# Reading a nanobody interface with a DUF7716 protein

The target is a DUF7716 domain-containing protein from Gammaproteobacteria, and the sequence shown may be a single domain of it.

Target sequence: MIVINGFSELLKMKGGLPDVGWLYVSPSFSLSSEEDIVNGSYYIAENEDEEMDFEDNYGTFLEAPIFKAIIDNKLEHSPASGSVELLEAVRYYLENDDFQD

Starting binder, a 120-residue nanobody: QVQLVESGGGVVQPGRSLRLSCAASGFTISSASMGWYRQAPGKQRELVASIFGSKGLTNYADSVKGRFTISRDNSKNTMYLQMNSLKPEDTAVYYCAKYKSRNGEGLTYWGQGTQVTVSS

Here is the predicted structure of the unmutated complex.
């Protein structure tokens, strides 16, 4: 499995995220908690056994393609965006089920 | 109940075109994020193209850029993949997928797939 600690590291690894599948989080992770998003760990399955274990025992954050699209869309519209603005774009999606401009 | 039904696959010669359809039910595609994936025998499923959100933002795999176009017709609740300049390497089962909304549980919704074979 791949483990990514914190939102800043997740942003750095965007280009290496898979084309299909979920970013998993701990069962206690709250999608509405800024602290959980910023400080939490993100998990990626590397095989079917790990996928089954995460599906059964972990929560879901975002599908990897959705996460990449959120970041790419925000940077296309606002190329100077830093981590604060990118975090806001992700939180906007989680709250509104659509992309921020 | 979310359902996705692919159609439009077939056998074609290299250089020809096909248009795949993904008829959606159980949700409105106008603001959904969806994608086309393909899987050749013995290979992992790979992303071909995606369309995201109400603005219809698109992304394409490098191997299909300039040849394939993803689109949707909201009045028919249907997503399309226009595949031009087909190559033998495009031979695969093509799946449409719906990405889960923010409050969804479980995994991505998948269609049953449609076979595309590009051979002379």

The site on the target spans helices (Glu55, Pro65, Ile66, Ala69, Leu94), strands (Trp22, Thr60, Phe61) and loops rich in acidic residues (Asp19, Glu63, Asp97, Asp98, Phe99, Asp101). Numbering is sequential along each chain and follows no antibody scheme.

All structures and outcomes here are computed predictions, plausible but unconfirmed by measurement. Each variant changes the binder, and is made from and compared with the best design so far.

## Variant 1: L57I/K100L/L107K

Binder Leu57 in CDR2 touches target Asn73 and Phe99. In CDR3, Lys100 meets target Trp22 and Glu63, and Leu107 rests against target Glu55. How should L57I/K100L/L107K rank against the start?

Prediction: Above it, and all three changes carry forward. Ile57 keeps the same partners. Leu100 retains Trp22 and a backbone hydrogen bond to Glu63, and now also nestles against that glutamate. Lys107 forms a salt bridge with Glu55. Pairing opposite charges plausibly helps, but no single change can be credited.

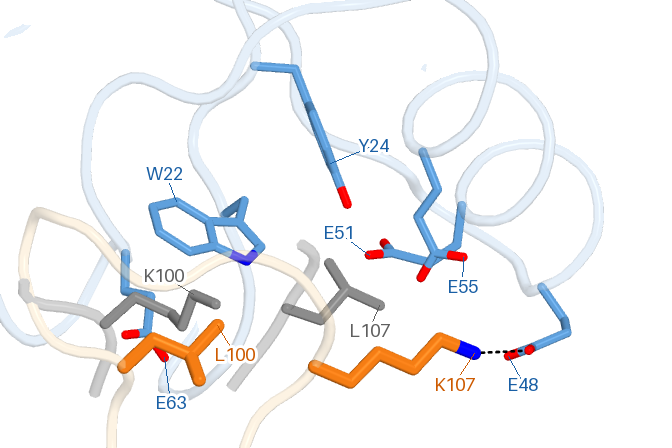
K100L/L107K near target Trp22, Glu55 and Glu63, with old side chains gray, new ones orange and target residues blue. Each close-up shows one of several predicted models, with close polar atoms joined by dashes; a bond that most other predictions lack is treated as absent in the text.

## Variant 2: F52D

Binder Phe52 in CDR2 lies against target Pro65, Ile66, Ala69 and Phe99. What's the binding verdict on F52D?

Prediction: Unfavorable, with much weaker binding. The binder cannot be placed reliably. A short, charged aspartate is probably a poor substitute for a ring covering a nonpolar patch.

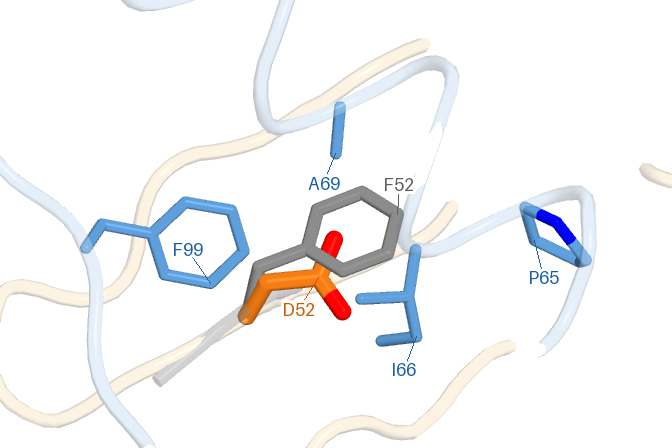
F52D overlaid on the earlier pose, with target Pro65, Ile66, Ala69 and Phe99.

## Variant 3: R102F

Binder Arg102 in CDR3 contacts target Tyr93, Leu94 and Asp97, and its backbone hydrogen-bonds to that aspartate. What would you expect from R102F?

Prediction: Expect weaker binding. Phe102 only grazes Asp97. A rigid, uncharged ring seems less suited to this acidic edge than a flexible, positive arginine.

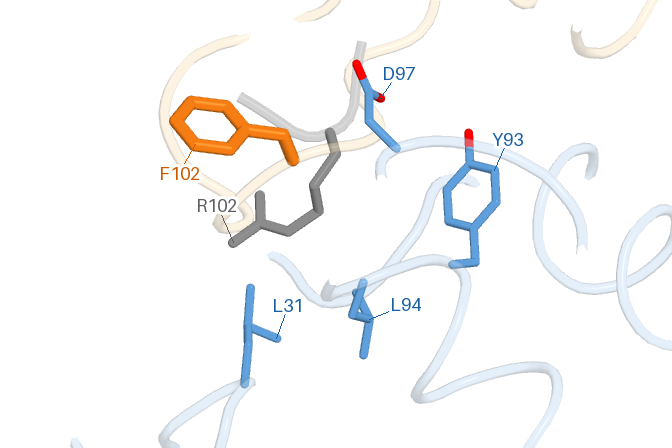
R102F beside target Leu31, Tyr93, Leu94 and Asp97.

## Variant 4: F52L

Leucine replaces the binder ring that touches target Pro65, Ile66, Ala69 and Phe99. Where should F52L rank against the best design so far?

Prediction: Below it. Leu52 reaches only target Phe99, and binder Leu100 loses its packing against target Glu63. Hydrophobicity alone appears insufficient without the ring's breadth.

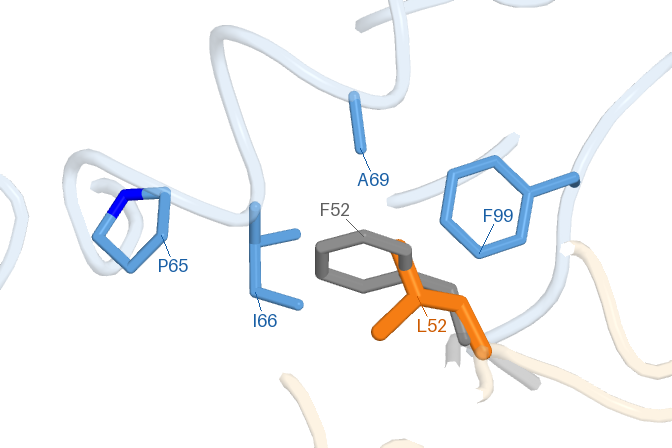
F52L beside target Pro65, Ile66, Ala69 and Phe99.

## Variant 5: F52L/K55R/G104L

Binder Phe52 covers the nonpolar patch, Lys55 in CDR2 forms a salt bridge with target Asp101, and Gly104 in CDR3 brushes target Trp22. What's the verdict on F52L/K55R/G104L?

Prediction: Unfavorable, with much weaker binding and no dependable bound arrangement. The drop exceeds that of F52L alone, suggesting that one or both accompanying changes add to the cost.

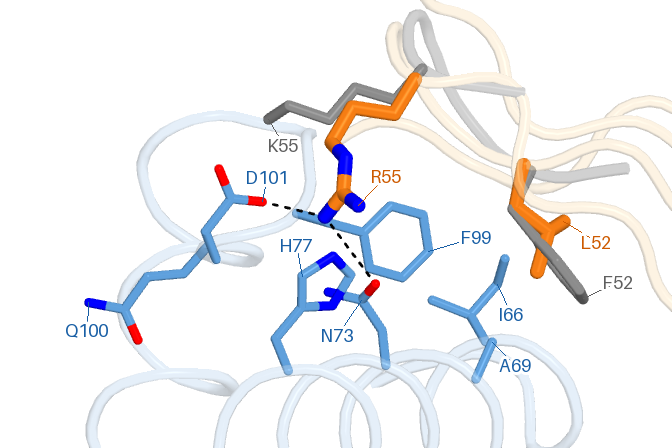
F52L/K55R with target residues including Ile66, Ala69, Phe99 and Asp101.

## Variant 6: Y99H

Binder Tyr99 in CDR3 sits against target Glu63, Pro65 and Ile66. What would you expect from Y99H?

Prediction: Expect much weaker binding. The binder's position becomes uncertain. Histidine is also aromatic, but its smaller, more polar ring may cover the proline and isoleucine poorly.

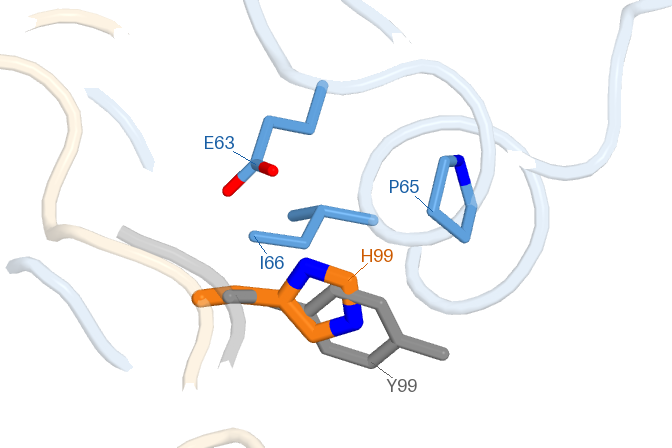
Y99H beside target Glu63, Pro65 and Ile66.

## Variant 7: R102Y

Tyrosine replaces binder Arg102, which lies along target Tyr93, Leu94 and Asp97. How should R102Y rank?

Prediction: Below the best design so far. Tyr102 keeps Leu94 and Asp97, including the backbone hydrogen bond, but loses Tyr93. Binder Asn103 gains contact with target Leu31, while Leu100 loses its packing against target Glu63. Neither aromatic replacement matches arginine, perhaps because both lack its charge and flexibility.

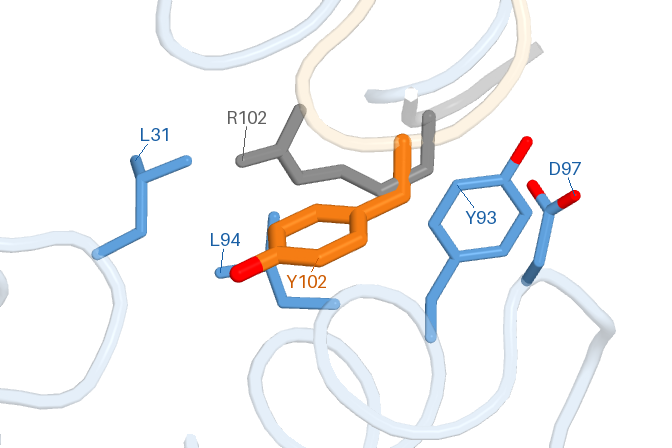
R102Y beside target Leu31, Tyr93, Leu94 and Asp97.

## Variant 8: Y99H/L100F/K107R

Binder Tyr99 touches target Glu63, Pro65 and Ile66, Leu100 meets target Trp22 and Glu63, and Lys107 pairs with target Glu55. What's the verdict on Y99H/L100F/K107R?

Prediction: Unfavorable, with much weaker binding. The model yields no trustworthy contacts. Y99H alone causes a large drop, so this says little about the other two changes.

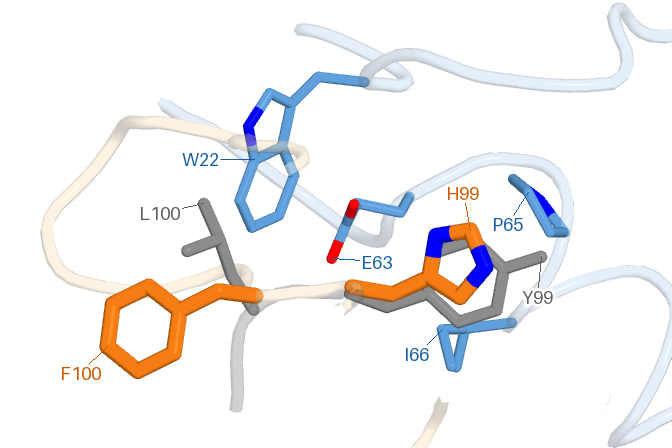
Y99H/L100F overlaid on the earlier pose, with target Trp22, Glu63, Pro65 and Ile66.

## Variant 9: Y99N

Asparagine replaces binder Tyr99 beside target Glu63, Pro65 and Ile66. What would you expect from Y99N?

Prediction: Much weaker binding is likely, and the complex is poorly defined. An amide can form hydrogen bonds, but presumably cannot replace tyrosine's broad packing surface.

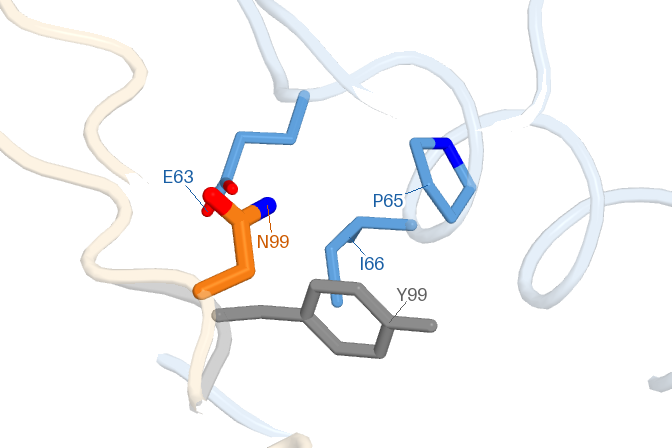
Y99N overlaid on the earlier pose, with target Glu63, Pro65 and Ile66.

## Variant 10: G104S

Binder Gly104 makes only glancing contact with target Trp22. Where should G104S rank?

Prediction: Above the best design so far, so it carries forward. Ser104 settles against Trp22, and its backbone hydrogen-bonds to target Thr60. A small side chain may help seat CDR3 against these strand residues.

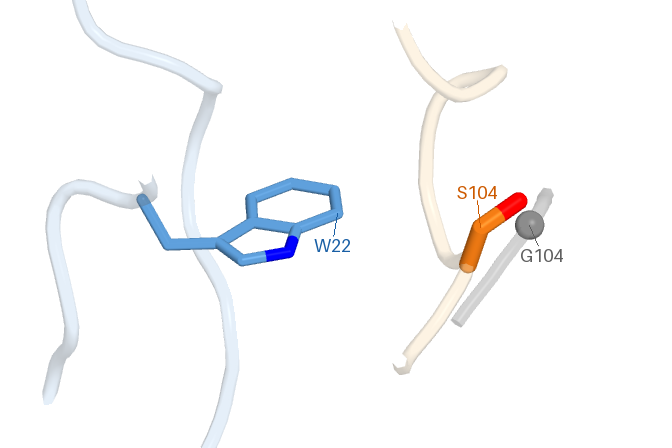
G104S beside target Trp22.

## Variant 11: F52L/N103L/S104G

Binder Phe52 spans the nonpolar patch, Asn103 in CDR3 skims target Leu31, and Ser104 engages target Trp22 and Thr60. What's the verdict on F52L/N103L/S104G?

Prediction: Unfavorable, with much weaker binding. Leu52 retains only target Phe99, Leu103 still just skims Leu31, and Gly104 has no lasting partner. Binder Leu100 and Arg102 also lose contacts. Removing the ring and undoing G104S probably both contribute.

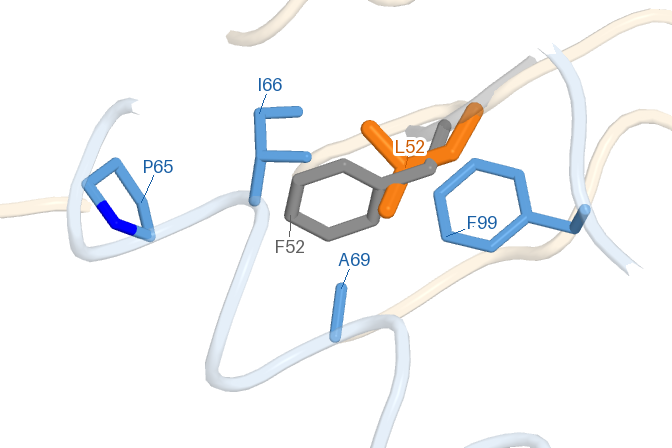
The F52L change beside target Pro65, Ile66, Ala69 and Phe99.

## Variant 12: F52L/R102Y/S104K

Binder Phe52 covers the nonpolar patch, Arg102 hydrogen-bonds with target Leu94 and Asp97, and Ser104 meets target Trp22 and Thr60. What would you expect from F52L/R102Y/S104K?

Prediction: Expect much weaker binding. Leu52 holds only target Phe99, Tyr102 touches target Leu31 and Leu94 without those hydrogen bonds, and Lys104 finds no stable contact. Binder Leu100 loses some packing too. A new hydrogen bond from binder Ser101 to target Asp97 apparently cannot offset the combined losses.

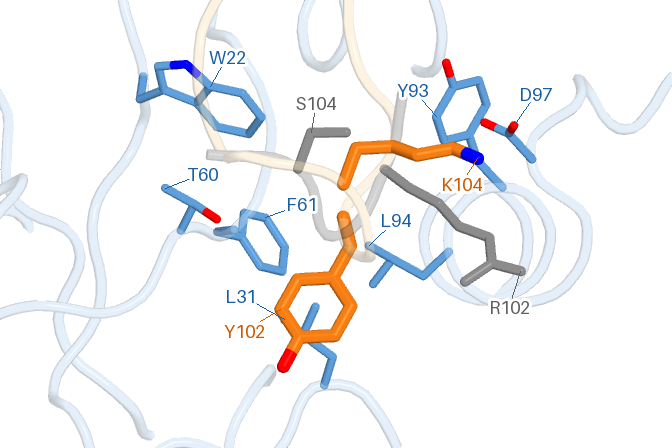
R102Y/S104K with target residues including Trp22, Leu31, Thr60, Leu94 and Asp97.

## Variant 13: F52L

In the binder carrying Ser104, Phe52 still contacts target Pro65, Ile66, Ala69 and Phe99. How should F52L rank here?

Prediction: Far below the best design so far. Leu52 again keeps only target Phe99, while binder Leu100 and Ser104 lose their packing against target Glu63 and Trp22, respectively. The CDR2 ring may therefore help position CDR3 as well.

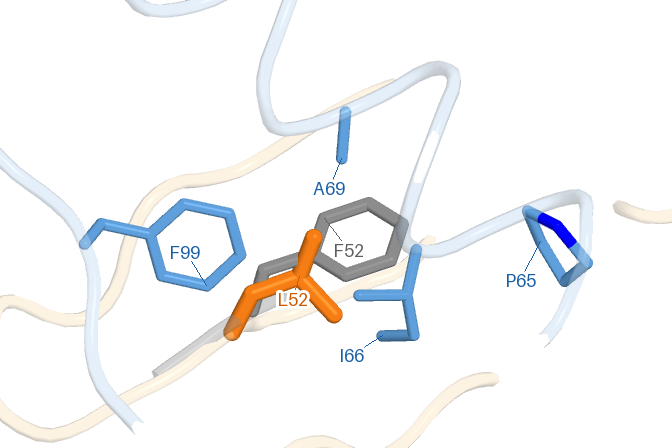
F52L with target Pro65, Ile66, Ala69 and Phe99.

## Variant 14: F52N/Y99I/T108M

Binder Phe52 and Tyr99 share target Pro65 and Ile66, while Thr108 in CDR3 touches target Val20 and hydrogen-bonds to target Glu63. What's the verdict on F52N/Y99I/T108M?

Prediction: Unfavorable, with much weaker binding and no reliable placement. Losing both rings and threonine's hydroxyl is a plausible cause, though the effects cannot be separated.

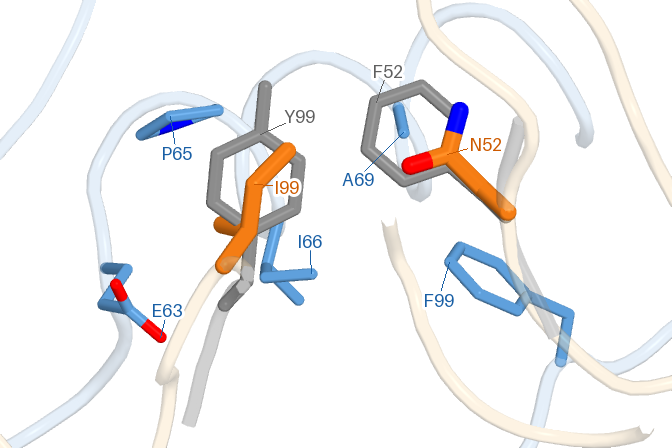
F52N/Y99I overlaid on the earlier pose, with target Glu63, Pro65, Ile66, Ala69 and Phe99.

## Variant 15: N103G

Binder Asn103 has only marginal contact with target Leu31. What would you expect from N103G?

Prediction: Expect stronger binding, probably, and the change carries forward. The Gly103 backbone hydrogen-bonds to target Thr60 and to the backbone of target Phe61. Binder Ser101 gains a hydrogen bond to target Asp97, and Arg102 trades its backbone bond to that aspartate for a salt bridge, although Ser104 loses its packing against target Trp22. Glycine's conformational freedom likely lets the loop lie closer to the strand.

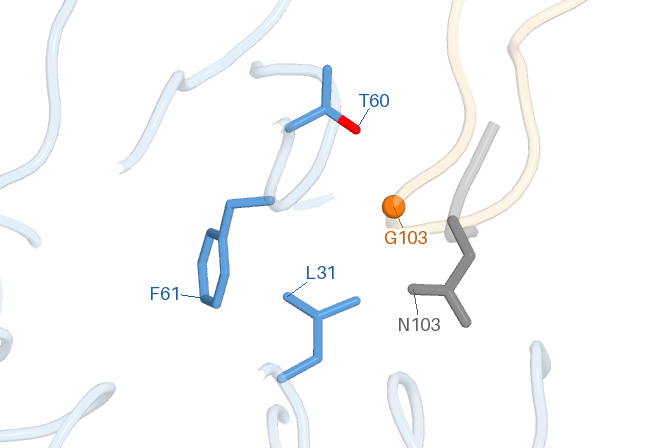
N103G beside target Leu31, Thr60 and Phe61.

## Variant 16: Y99E

Glutamate replaces binder Tyr99, which rests on target Glu63, Pro65 and Ile66. Where should Y99E rank?

Prediction: Far below the best design so far. The model settles on no convincing complex. The change removes the ring and probably brings a negative charge close to Glu63.

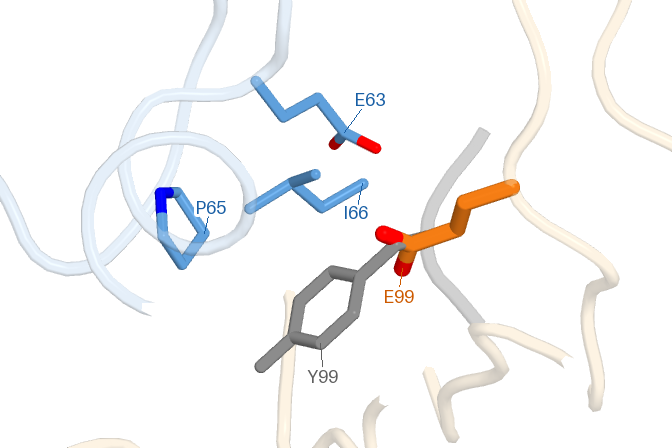
Y99E beside target Glu63, Pro65 and Ile66.

## Variant 17: F52P/Y99D/G103D

Binder Phe52 and Tyr99 both contact target Pro65 and Ile66, and Gly103 bonds to target Thr60 and Phe61. What's the verdict on F52P/Y99D/G103D?

Prediction: Unfavorable, with much weaker binding. The new contacts are too uncertain to interpret. Lost rings, reduced backbone freedom and added negative charge near an acidic site could all contribute.

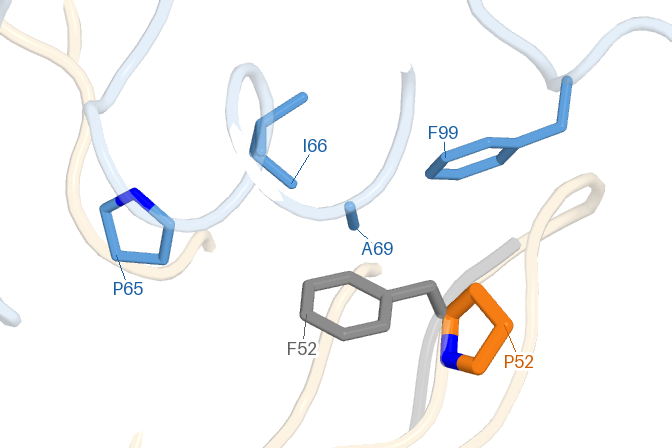
F52P overlaid on the earlier pose, with target Pro65, Ile66, Ala69 and Phe99.

## Variant 18: E105K

Binder Glu105 in CDR3 has no persistent contact with the target. What would you expect from E105K?

Prediction: Expect roughly unchanged binding, and the change is not kept. Lys105 finds no partner either. Positive charge seems to offer little unless it is placed against an acidic residue.

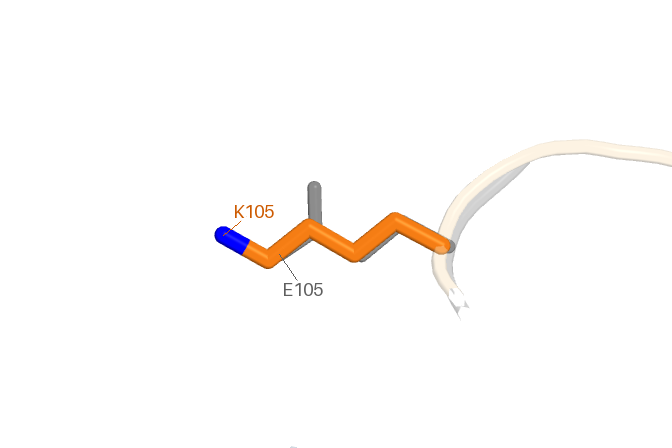
E105K, with no target residue near enough to draw.

## Variant 19: K55R

Binder Lys55 lies against target Asp101, forms a salt bridge with it and hydrogen-bonds to the backbone of target Phe99. How should K55R rank?

Prediction: Far below the best design so far. Arg55 keeps only the salt bridge. Binder Ser54 loses its hydrogen bonds to target Asp98, and Ser101 its bond to target Asp97, though framework Leu47 gains a backbone bond to target Asp19. Despite the equal charge, arginine's bulkier tip may disturb the fit along this target loop.

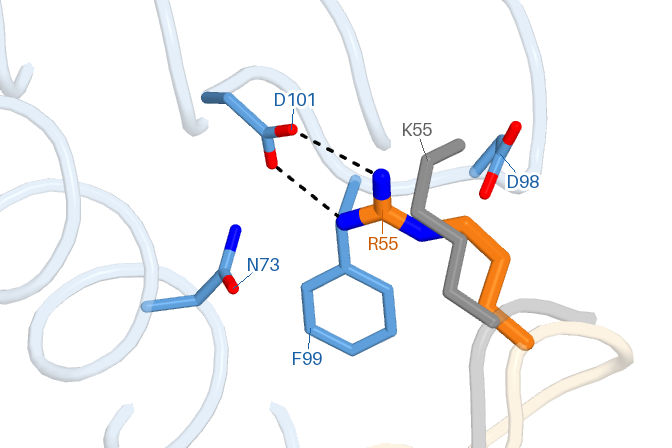
K55R beside target Asn73, Asp98, Phe99 and Asp101.

## What this target wants from a binder

The best design overall carries L57I/K100L/N103G/G104S/L107K and is predicted to bind far better than the start, with a confidently modelled interface.

Final sequence: QVQLVESGGGVVQPGRSLRLSCAASGFTISSASMGWYRQAPGKQRELVASIFGSKGITNYADSVKGRFTISRDNSKNTMYLQMNSLKPEDTAVYYCAKYLSRGSEGKTYWGQGTQVTVSS

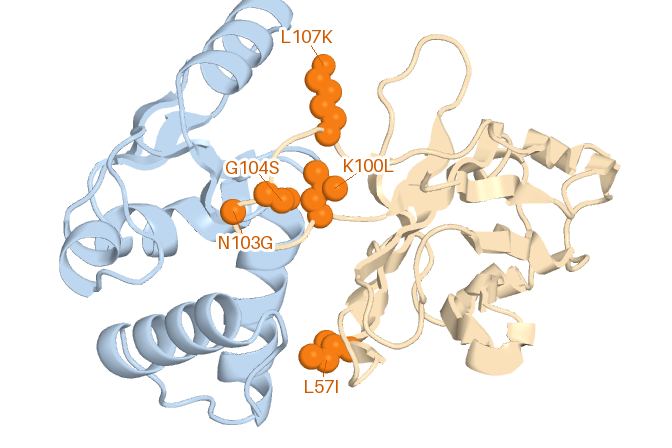
The final complex, with the target pale blue, the binder pale orange and side chains that differ from the start as orange spheres.

The predictions favor large aromatic side chains, binder Phe52 and Tyr99, over the nonpolar surface around target Pro65 and Ile66. Around these they favor well-placed positive charges: binder Lys55, Arg102 and Lys107 facing target Asp101, Asp97 and Glu55, respectively. They also favor small residues, binder Gly103 and Ser104, whose backbones bond to the target strand at Thr60.

Binder Ile57 and Leu100 supply nonpolar contacts, though they and Lys107 are supported only as a group. Binder Ser54, Ser101 and Thr108 hydrogen-bond to acidic target residues, and framework Tyr37, Leu47 and Trp110 cover target Asp19 and Val20, but none of these is changed alone.

The predictions argue against smaller or acidic replacements at binder positions 52 and 99, phenylalanine or tyrosine at 102, and arginine at 55. Even on this acidic site, they reward positive charge only where the side chain's shape and position also fit.